Recognition of a DUF2577 domain-containing protein by a nanobody

A glycine in a strand, offering backbone where its neighbours offered side chains, was the most distinctive residue of the site on this target, a DUF2577 domain-containing protein from Betaproteobacteria.

Target sequence: MESFKLSGQEGLIGTTIQIVIDKEAWLTRNKFEISSDFVGFIPKDALGARGKADEDKYPARGVPVDFDYGIVQSKCDIATRSSGVMRPRDNSGMSKFLKYSNAKIGDVVCITKTGERSFKIALVRR

Starting nanobody sequence: QVQLQESGGGTVQPGGSLKLSCSAAPETTIPFFIMGWFRQAPGQEREFVAGIVLVVDFTYYADSVKGRFTISRDNAMNAVYLQMNSVKAEDTAVYYCAAATGGTNLANRKSYDYWGQGTQVTVSS

This is the structural model for those sequences.
Amino acid sequence: MESFKLSGQEGLIGTTIQIVIDKEAWLTRNKFEISSDFVGFIPKDALGARGKADEDKYPARGVPVDFDYGIVQSKCDIATRSSGVMRPRDNSGMSKFLKYSNAKIGDVVCITKTGERSFKIALVRR
Amino acid sequence: QVQLQESGGGTVQPGGSLKLSCSAAPETTIPFFIMGWFRQAPGQEREFVAGIVLVVDFTYYADSVKGRFTISRDNAMNAVYLQMNSVKAEDTAVYYCAAATGGTNLANRKSYDYWGQGTQVTVSS
Repeated sequence: MESFKLSGQEGLIGTTIQIVIDKEAWLTRNKFEISSDFVGFIPKDALGARGKADEDKYPARGVPVDFDYGIVQSKCDIATRSSGVMRPRDNSGMSKFLKYSNAKIGDVVCITKTGERSFKIALVRR
Repeated sequence: QVQLQESGGGTVQPGGSLKLSCSAAPETTIPFFIMGWFRQAPGQEREFVAGIVLVVDFTYYADSVKGRFTISRDNAMNAVYLQMNSVKAEDTAVYYCAAATGGTNLANRKSYDYWGQGTQVTVSS
């Protein structure tokens, strides 16, 4: 069984994932997504269903985690599709972050795990 | 080519203090993402001491040095410092500065692309 060999490093404090903004739709809708490749980065109990179709794999809501966007802080679970694609459920915090940072195609969303249930987010130009 | 330069190593008595410095050449324009300090005693593997994720200003320490060592950075430069307080014989090692423009975990030595030559710290009892 190799289904849980996602990485010994992804769930550790001090891990940072980098998400390139490469979709115009993310900027027009002020959201980003986290690839299913990074499911080990998120506490398993934080994964909640994105919608009704995803409730066969995930509970309707996960246990919240803390997101520190700098300008705003947010506490929410992770909205997860059956495919494993994830995003923070709180659209307001994510939208404020992307708008305030003036995010553009090519910029990188950096998410650092700062505790078992806490994350810091920043934008890097490029 | 990027080169990191450590300085500040030397001999210190147990319980004493020492401050290590690390910087890239002033002409370096590479935006480092993480910087950290590792150390290696003879016969041992290089181990993580302290690191910083620069973009979010997050610092993290090995359990063995937490409360005694402090990593800090120079906002104007790609430079970091390691303030070593209450040093112990076990802190004797060559200390290496490391940096990367990416990387997955600041405590994993394989996350770092650039390394200094090392500076010797000797805690003499």

Every structure and binding outcome described here was computed rather than measured. Residues are numbered sequentially along each chain, without an antibody scheme.

In the starting model, the binder's CDR3 lay along that glycine, G14, and the adjoining T15 and T16. CDR2 covered target I13 and the strands bearing C110 and A122, while F33 of CDR1 rested on target T16 and C110. Each candidate was made from and compared with the parent sequence, the best design up to that point.

(1) The predicted effect of P31S on binding was neutral. Neither proline nor serine at this CDR1 position kept contact with the target. A hydrogen bond from binder N108 to target Q9 disappeared at no evident cost, and the parent sequence was retained.

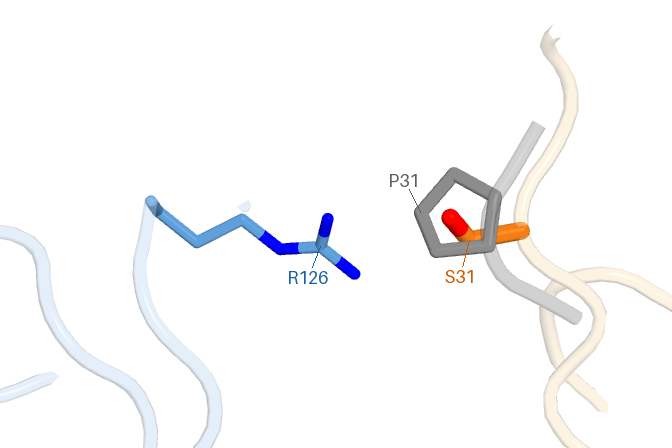
P31S is shown with the old side chain in gray, the new one in orange and target R126 in blue. Here and below, any dashes link polar atoms that lie close in one sampled model; the text counts only contacts that most of the models share.

(2) With P31R and R109L together, interaction with the target was expected to be essentially unaffected. Neither position, in CDR1 and CDR3 respectively, engaged the target before or after, which may explain the tolerance. Neither substitution was kept.

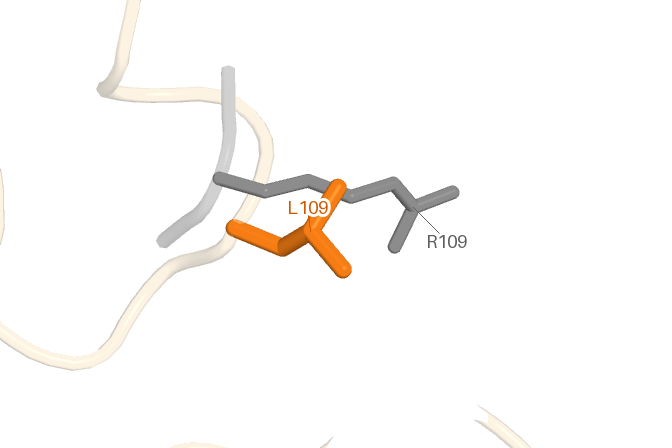
R109L is shown, with no target residue near enough to be drawn.

(3) Introducing T104Q into the binder raised its predicted affinity. Either side chain allowed this CDR3 residue a main-chain hydrogen bond to the backbone of target T16. Elsewhere, binder V55 and N108 stopped packing against target A122 and Q9, respectively. Glutamine has a longer polar reach, but the contacts at this stage did not explain the gain. T104Q entered the parent sequence.

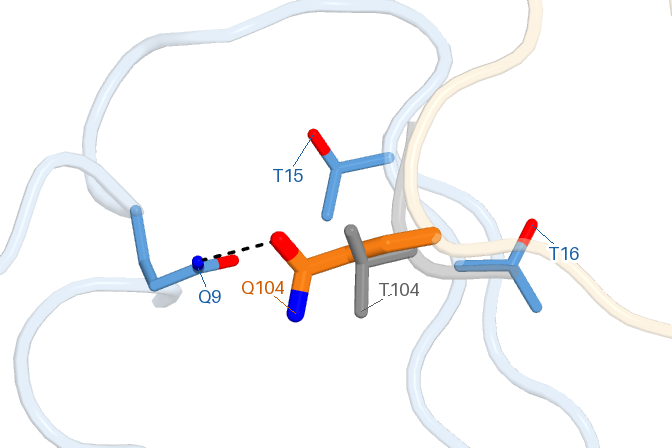
T104Q is shown beside target Q9, T15 and T16.

(4) Relative to the parent sequence, F58T was predicted to bind far worse. The CDR2 phenylalanine had lain against target I13, T112 and T114, whereas the threonine candidate could not be placed reliably and was discarded. A small polar side chain probably could not replace the ring's broad cover of these residues.

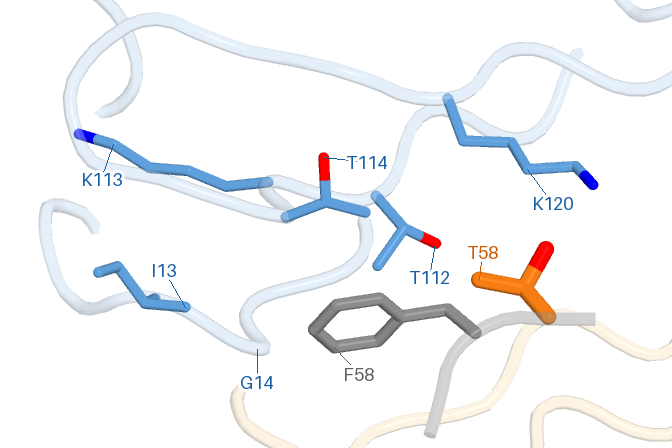
F58T is shown with target residues including I13, T112 and T114.

(5) P31R combined with L54F made the binder superior to the parent sequence in modelled binding. Neither position 31 in CDR1 nor position 54 in CDR2 held a persistent target contact, before or after, so the contacts offered no explanation. Neither substitution was tried alone, and both were carried forward.

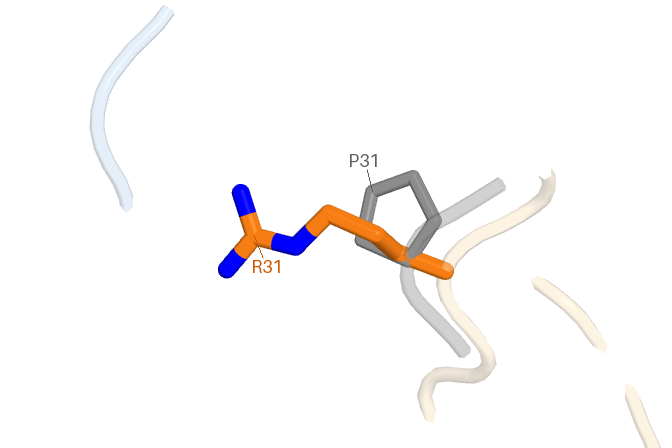
P31R is shown, with no target residue within drawing range.

(6) The computed effect of L106V on binding was positive. Like leucine, valine in this CDR3 position lay against target G14 and bonded to it backbone to backbone. Valine favours extended conformations and may have steadied that pairing, although the unchanged contacts could not confirm this. L106V joined the parent sequence.

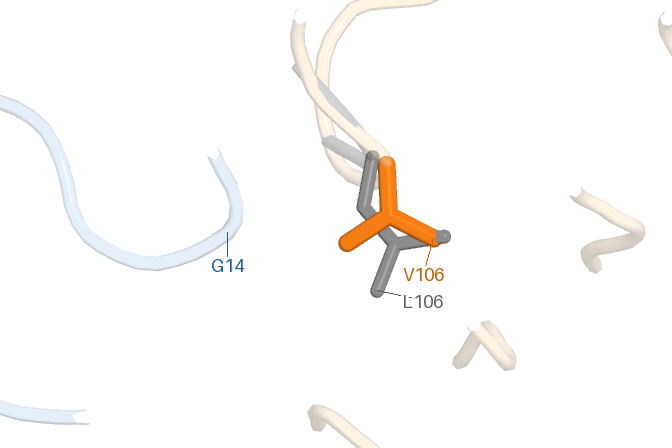
L106V is shown against target G14.

(7) Under the Y60F substitution, the modelled interaction was about the same. Either ring at this CDR2 position rested on target I13, suggesting that the hydroxyl added little to a mainly nonpolar contact. The parent sequence kept its tyrosine.

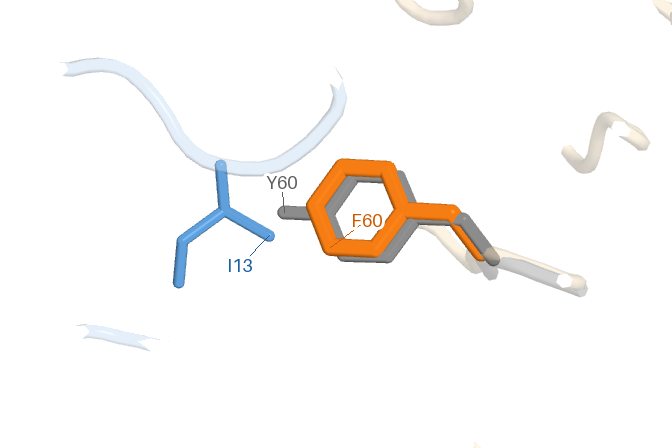
Y60F is shown next to target I13.

(8) Introducing V55Y lowered the binder's expected affinity. The CDR2 valine had fitted against target C110 and V124, but tyrosine retained only V124. Its long ring probably suited this nonpolar patch less well than a compact branch did, and valine stayed.

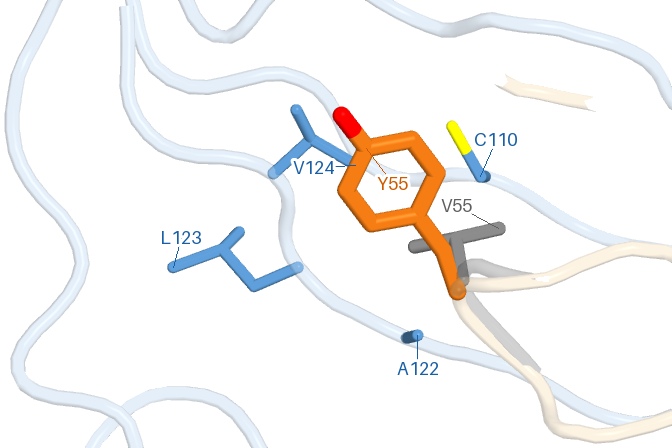
V55Y is shown with target C110, A122, L123 and V124.

(9) Compared with the parent sequence, V53T was computed to bind worse and was dropped. Both residues at this CDR2 position only grazed target G14, T16 and T112, so no lost contact accounted for the decline. Exchanging a methyl for a hydroxyl may have placed a polar group at the interface without a partner.

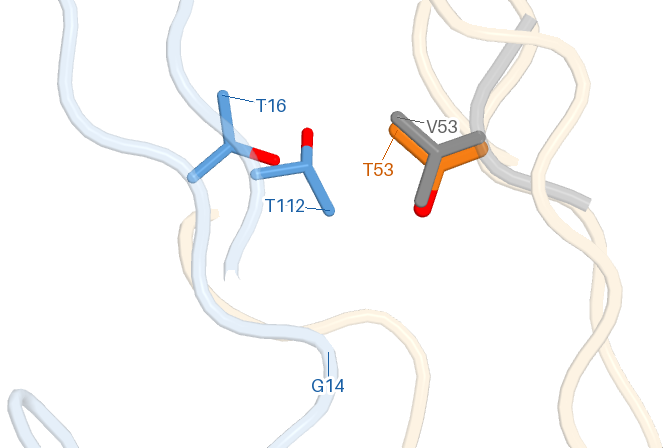
V53T is shown near target G14, T16 and T112.

(10) In terms of predicted binding, F58L with V106I made the binder far inferior to the parent sequence. Binder F58 had covered target T112 and T114, and V106 had paired with target G14, but the candidate gave no dependable binding arrangement. Loss of the ring would be consistent with candidate 4, although the two substitutions could not be separated. Neither was kept.

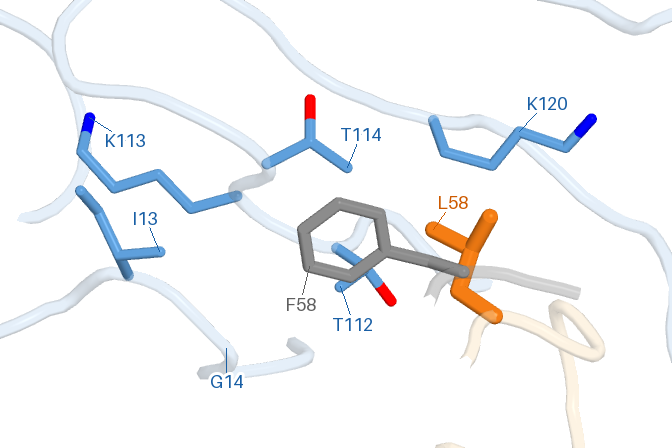
F58L is shown with target residues including I13, T112 and T114.

(11) The predicted effect of N105D was strongly negative. The CDR3 asparagine had hydrogen-bonded to target T15 and the backbone of I13 while lying against G14 and T15. Aspartate merely brushed these residues and the binder shifted, its F58 reaching target G14 and its Q104 losing the backbone bond to target T16. Replacing an amide donor with a charged acceptor was the likely cause, and asparagine remained.

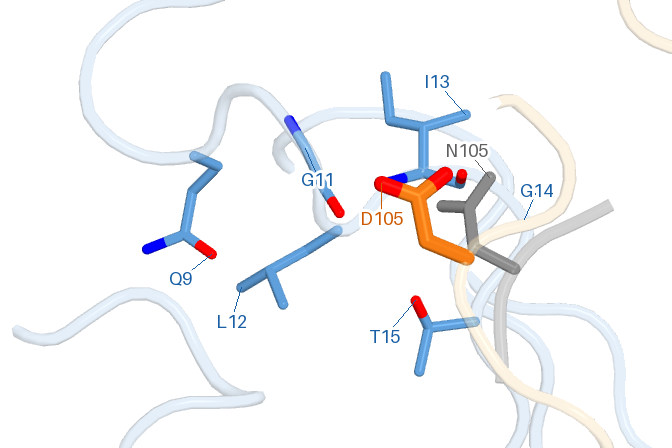
N105D is shown with target Q9 and the stretch from G11 to T15.

(12) Under the N105S substitution, interaction with the target was expected to be disfavoured. Serine kept the hydrogen bond and packing with target T15 but lost I13 and G14, presumably for lack of reach. As the binder shifted, its V53 met target T112, its F58 met target G14, and its V56 left target I121. The parent sequence stood.

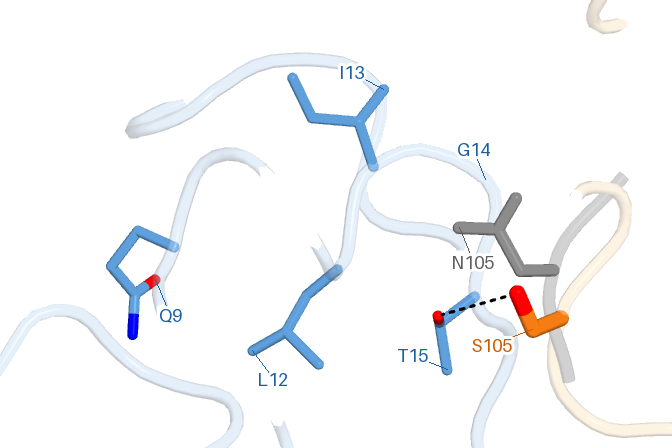
N105S is shown with target Q9, L12, I13, G14 and T15.

(13) Introducing R31M and V56I together lowered the modelled affinity. Binder position 31 remained out of steady contact. In CDR2, isoleucine preserved valine's packing against target T112, K120, I121 and A122, adding C110 and a backbone hydrogen bond to K120. These richer contacts did not explain the decline, which could not be assigned to either substitution, and both were discarded.

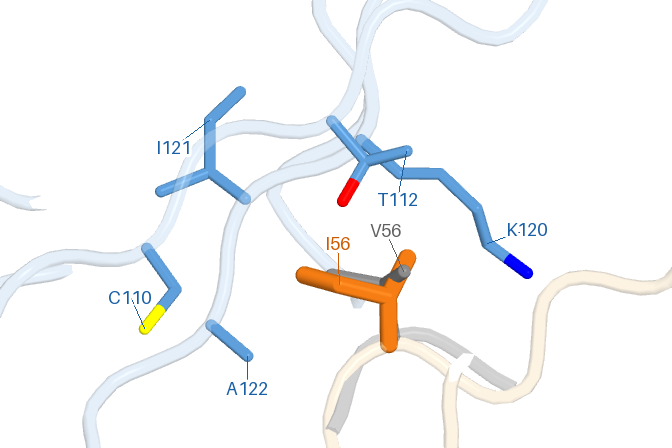
V56I is shown with target C110, T112, K120, I121 and A122.

(14) Relative to the parent sequence, F58Y with N108S was predicted to bind worse. Tyrosine still covered target T112 and T114 and added a hydrogen bond to the T114 backbone, while serine in CDR3 gave up a marginal contact with target Q9. The new bond may not have repaid the cost of stripping water from the hydroxyl, but N108S could equally have been responsible. Neither was adopted.

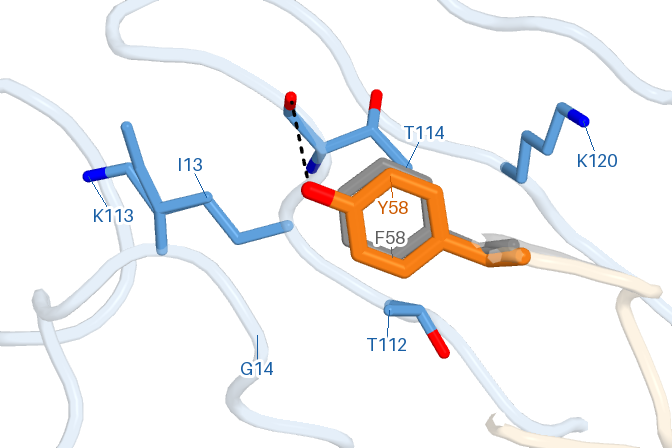
F58Y is shown with target residues including T112, K113 and T114.

(15) In computed binding, N105H left the binder far inferior to the parent sequence. Histidine kept the bond to the target I13 backbone and lay against L12, G14 and T15, but lost the hydrogen bond to T15. Binder V55 also parted from target C110. The larger ring apparently reproduced only part of the amide's bonding geometry, and it was not kept.

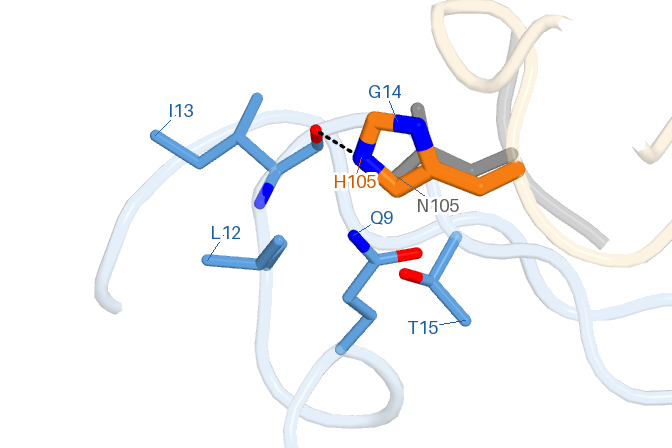
N105H is shown with target Q9, L12, I13, G14 and T15.

(16) The modelled effect of N105F on binding was strongly negative. Phenylalanine touched only target L12, giving up asparagine's contacts with I13, G14 and T15. Binder F58 gained target G14, and binder V56 lost target I121. A bulky ring without hydrogen-bonding groups was probably ill suited to these polar partners, and the parent sequence was retained.

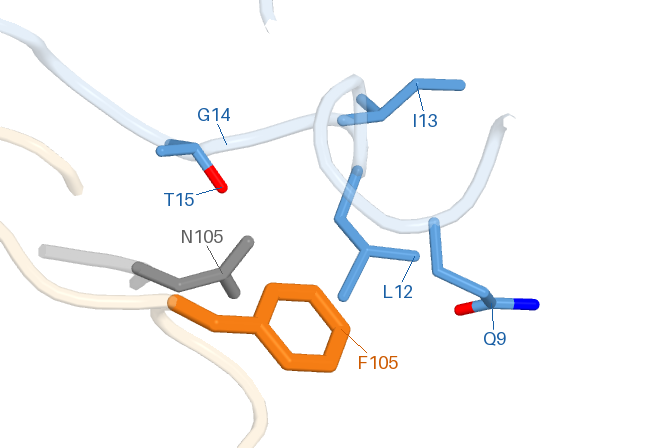
N105F is shown with target Q9, L12, I13, G14 and T15.

The best design overall was candidate 6, which carried P31R, L54F, T104Q and L106V and was predicted to bind far better than the starting nanobody. In its confidently modelled interface, binder Q104 also lay against target F4 and L6 and hydrogen-bonded to the K5 backbone, contacts not seen when that substitution first appeared.

Final nanobody sequence: QVQLQESGGGTVQPGGSLKLSCSAAPETTIRFFIMGWFRQAPGQEREFVAGIVFVVDFTYYADSVKGRFTISRDNAMNAVYLQMNSVKAEDTAVYYCAAATGGQNVANRKSYDYWGQGTQVTVSS

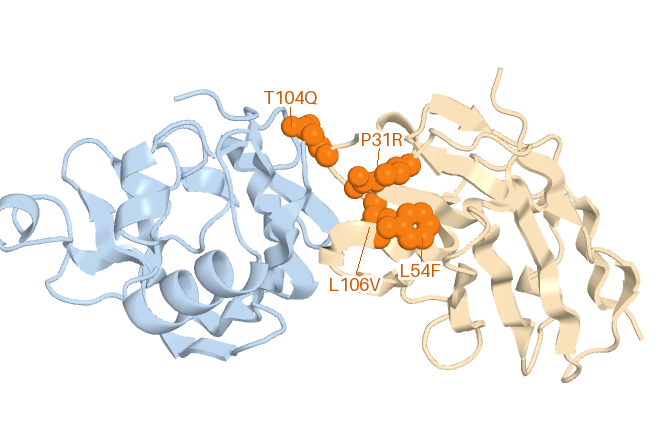
The whole final complex is shown with the target in pale blue, the binder in pale orange and the side chains that differ from the start as orange spheres.

The predictions favoured a CDR3 whose backbone paired with target G14 and T16, with glutamine preferred to threonine at binder position 104 and valine to leucine at 106. Between them, asparagine at 105 bridged the target's I13 backbone and T15, and acidic, shorter and ring-bearing replacements all fared worse.

On the neighbouring surface they favoured nonpolar binder side chains of matched size: phenylalanine at 58 over target T112 and T114, and valine at 53 and 55. Either tyrosine or phenylalanine served at 60. Binder F33 and V56 also carried the interface, although the former was never varied and the latter never alone. The changes to avoid were threonine at 53 or 58, a bulky ring at 55 and loss of the amide at 105, and added contacts alone did not ensure better predicted binding.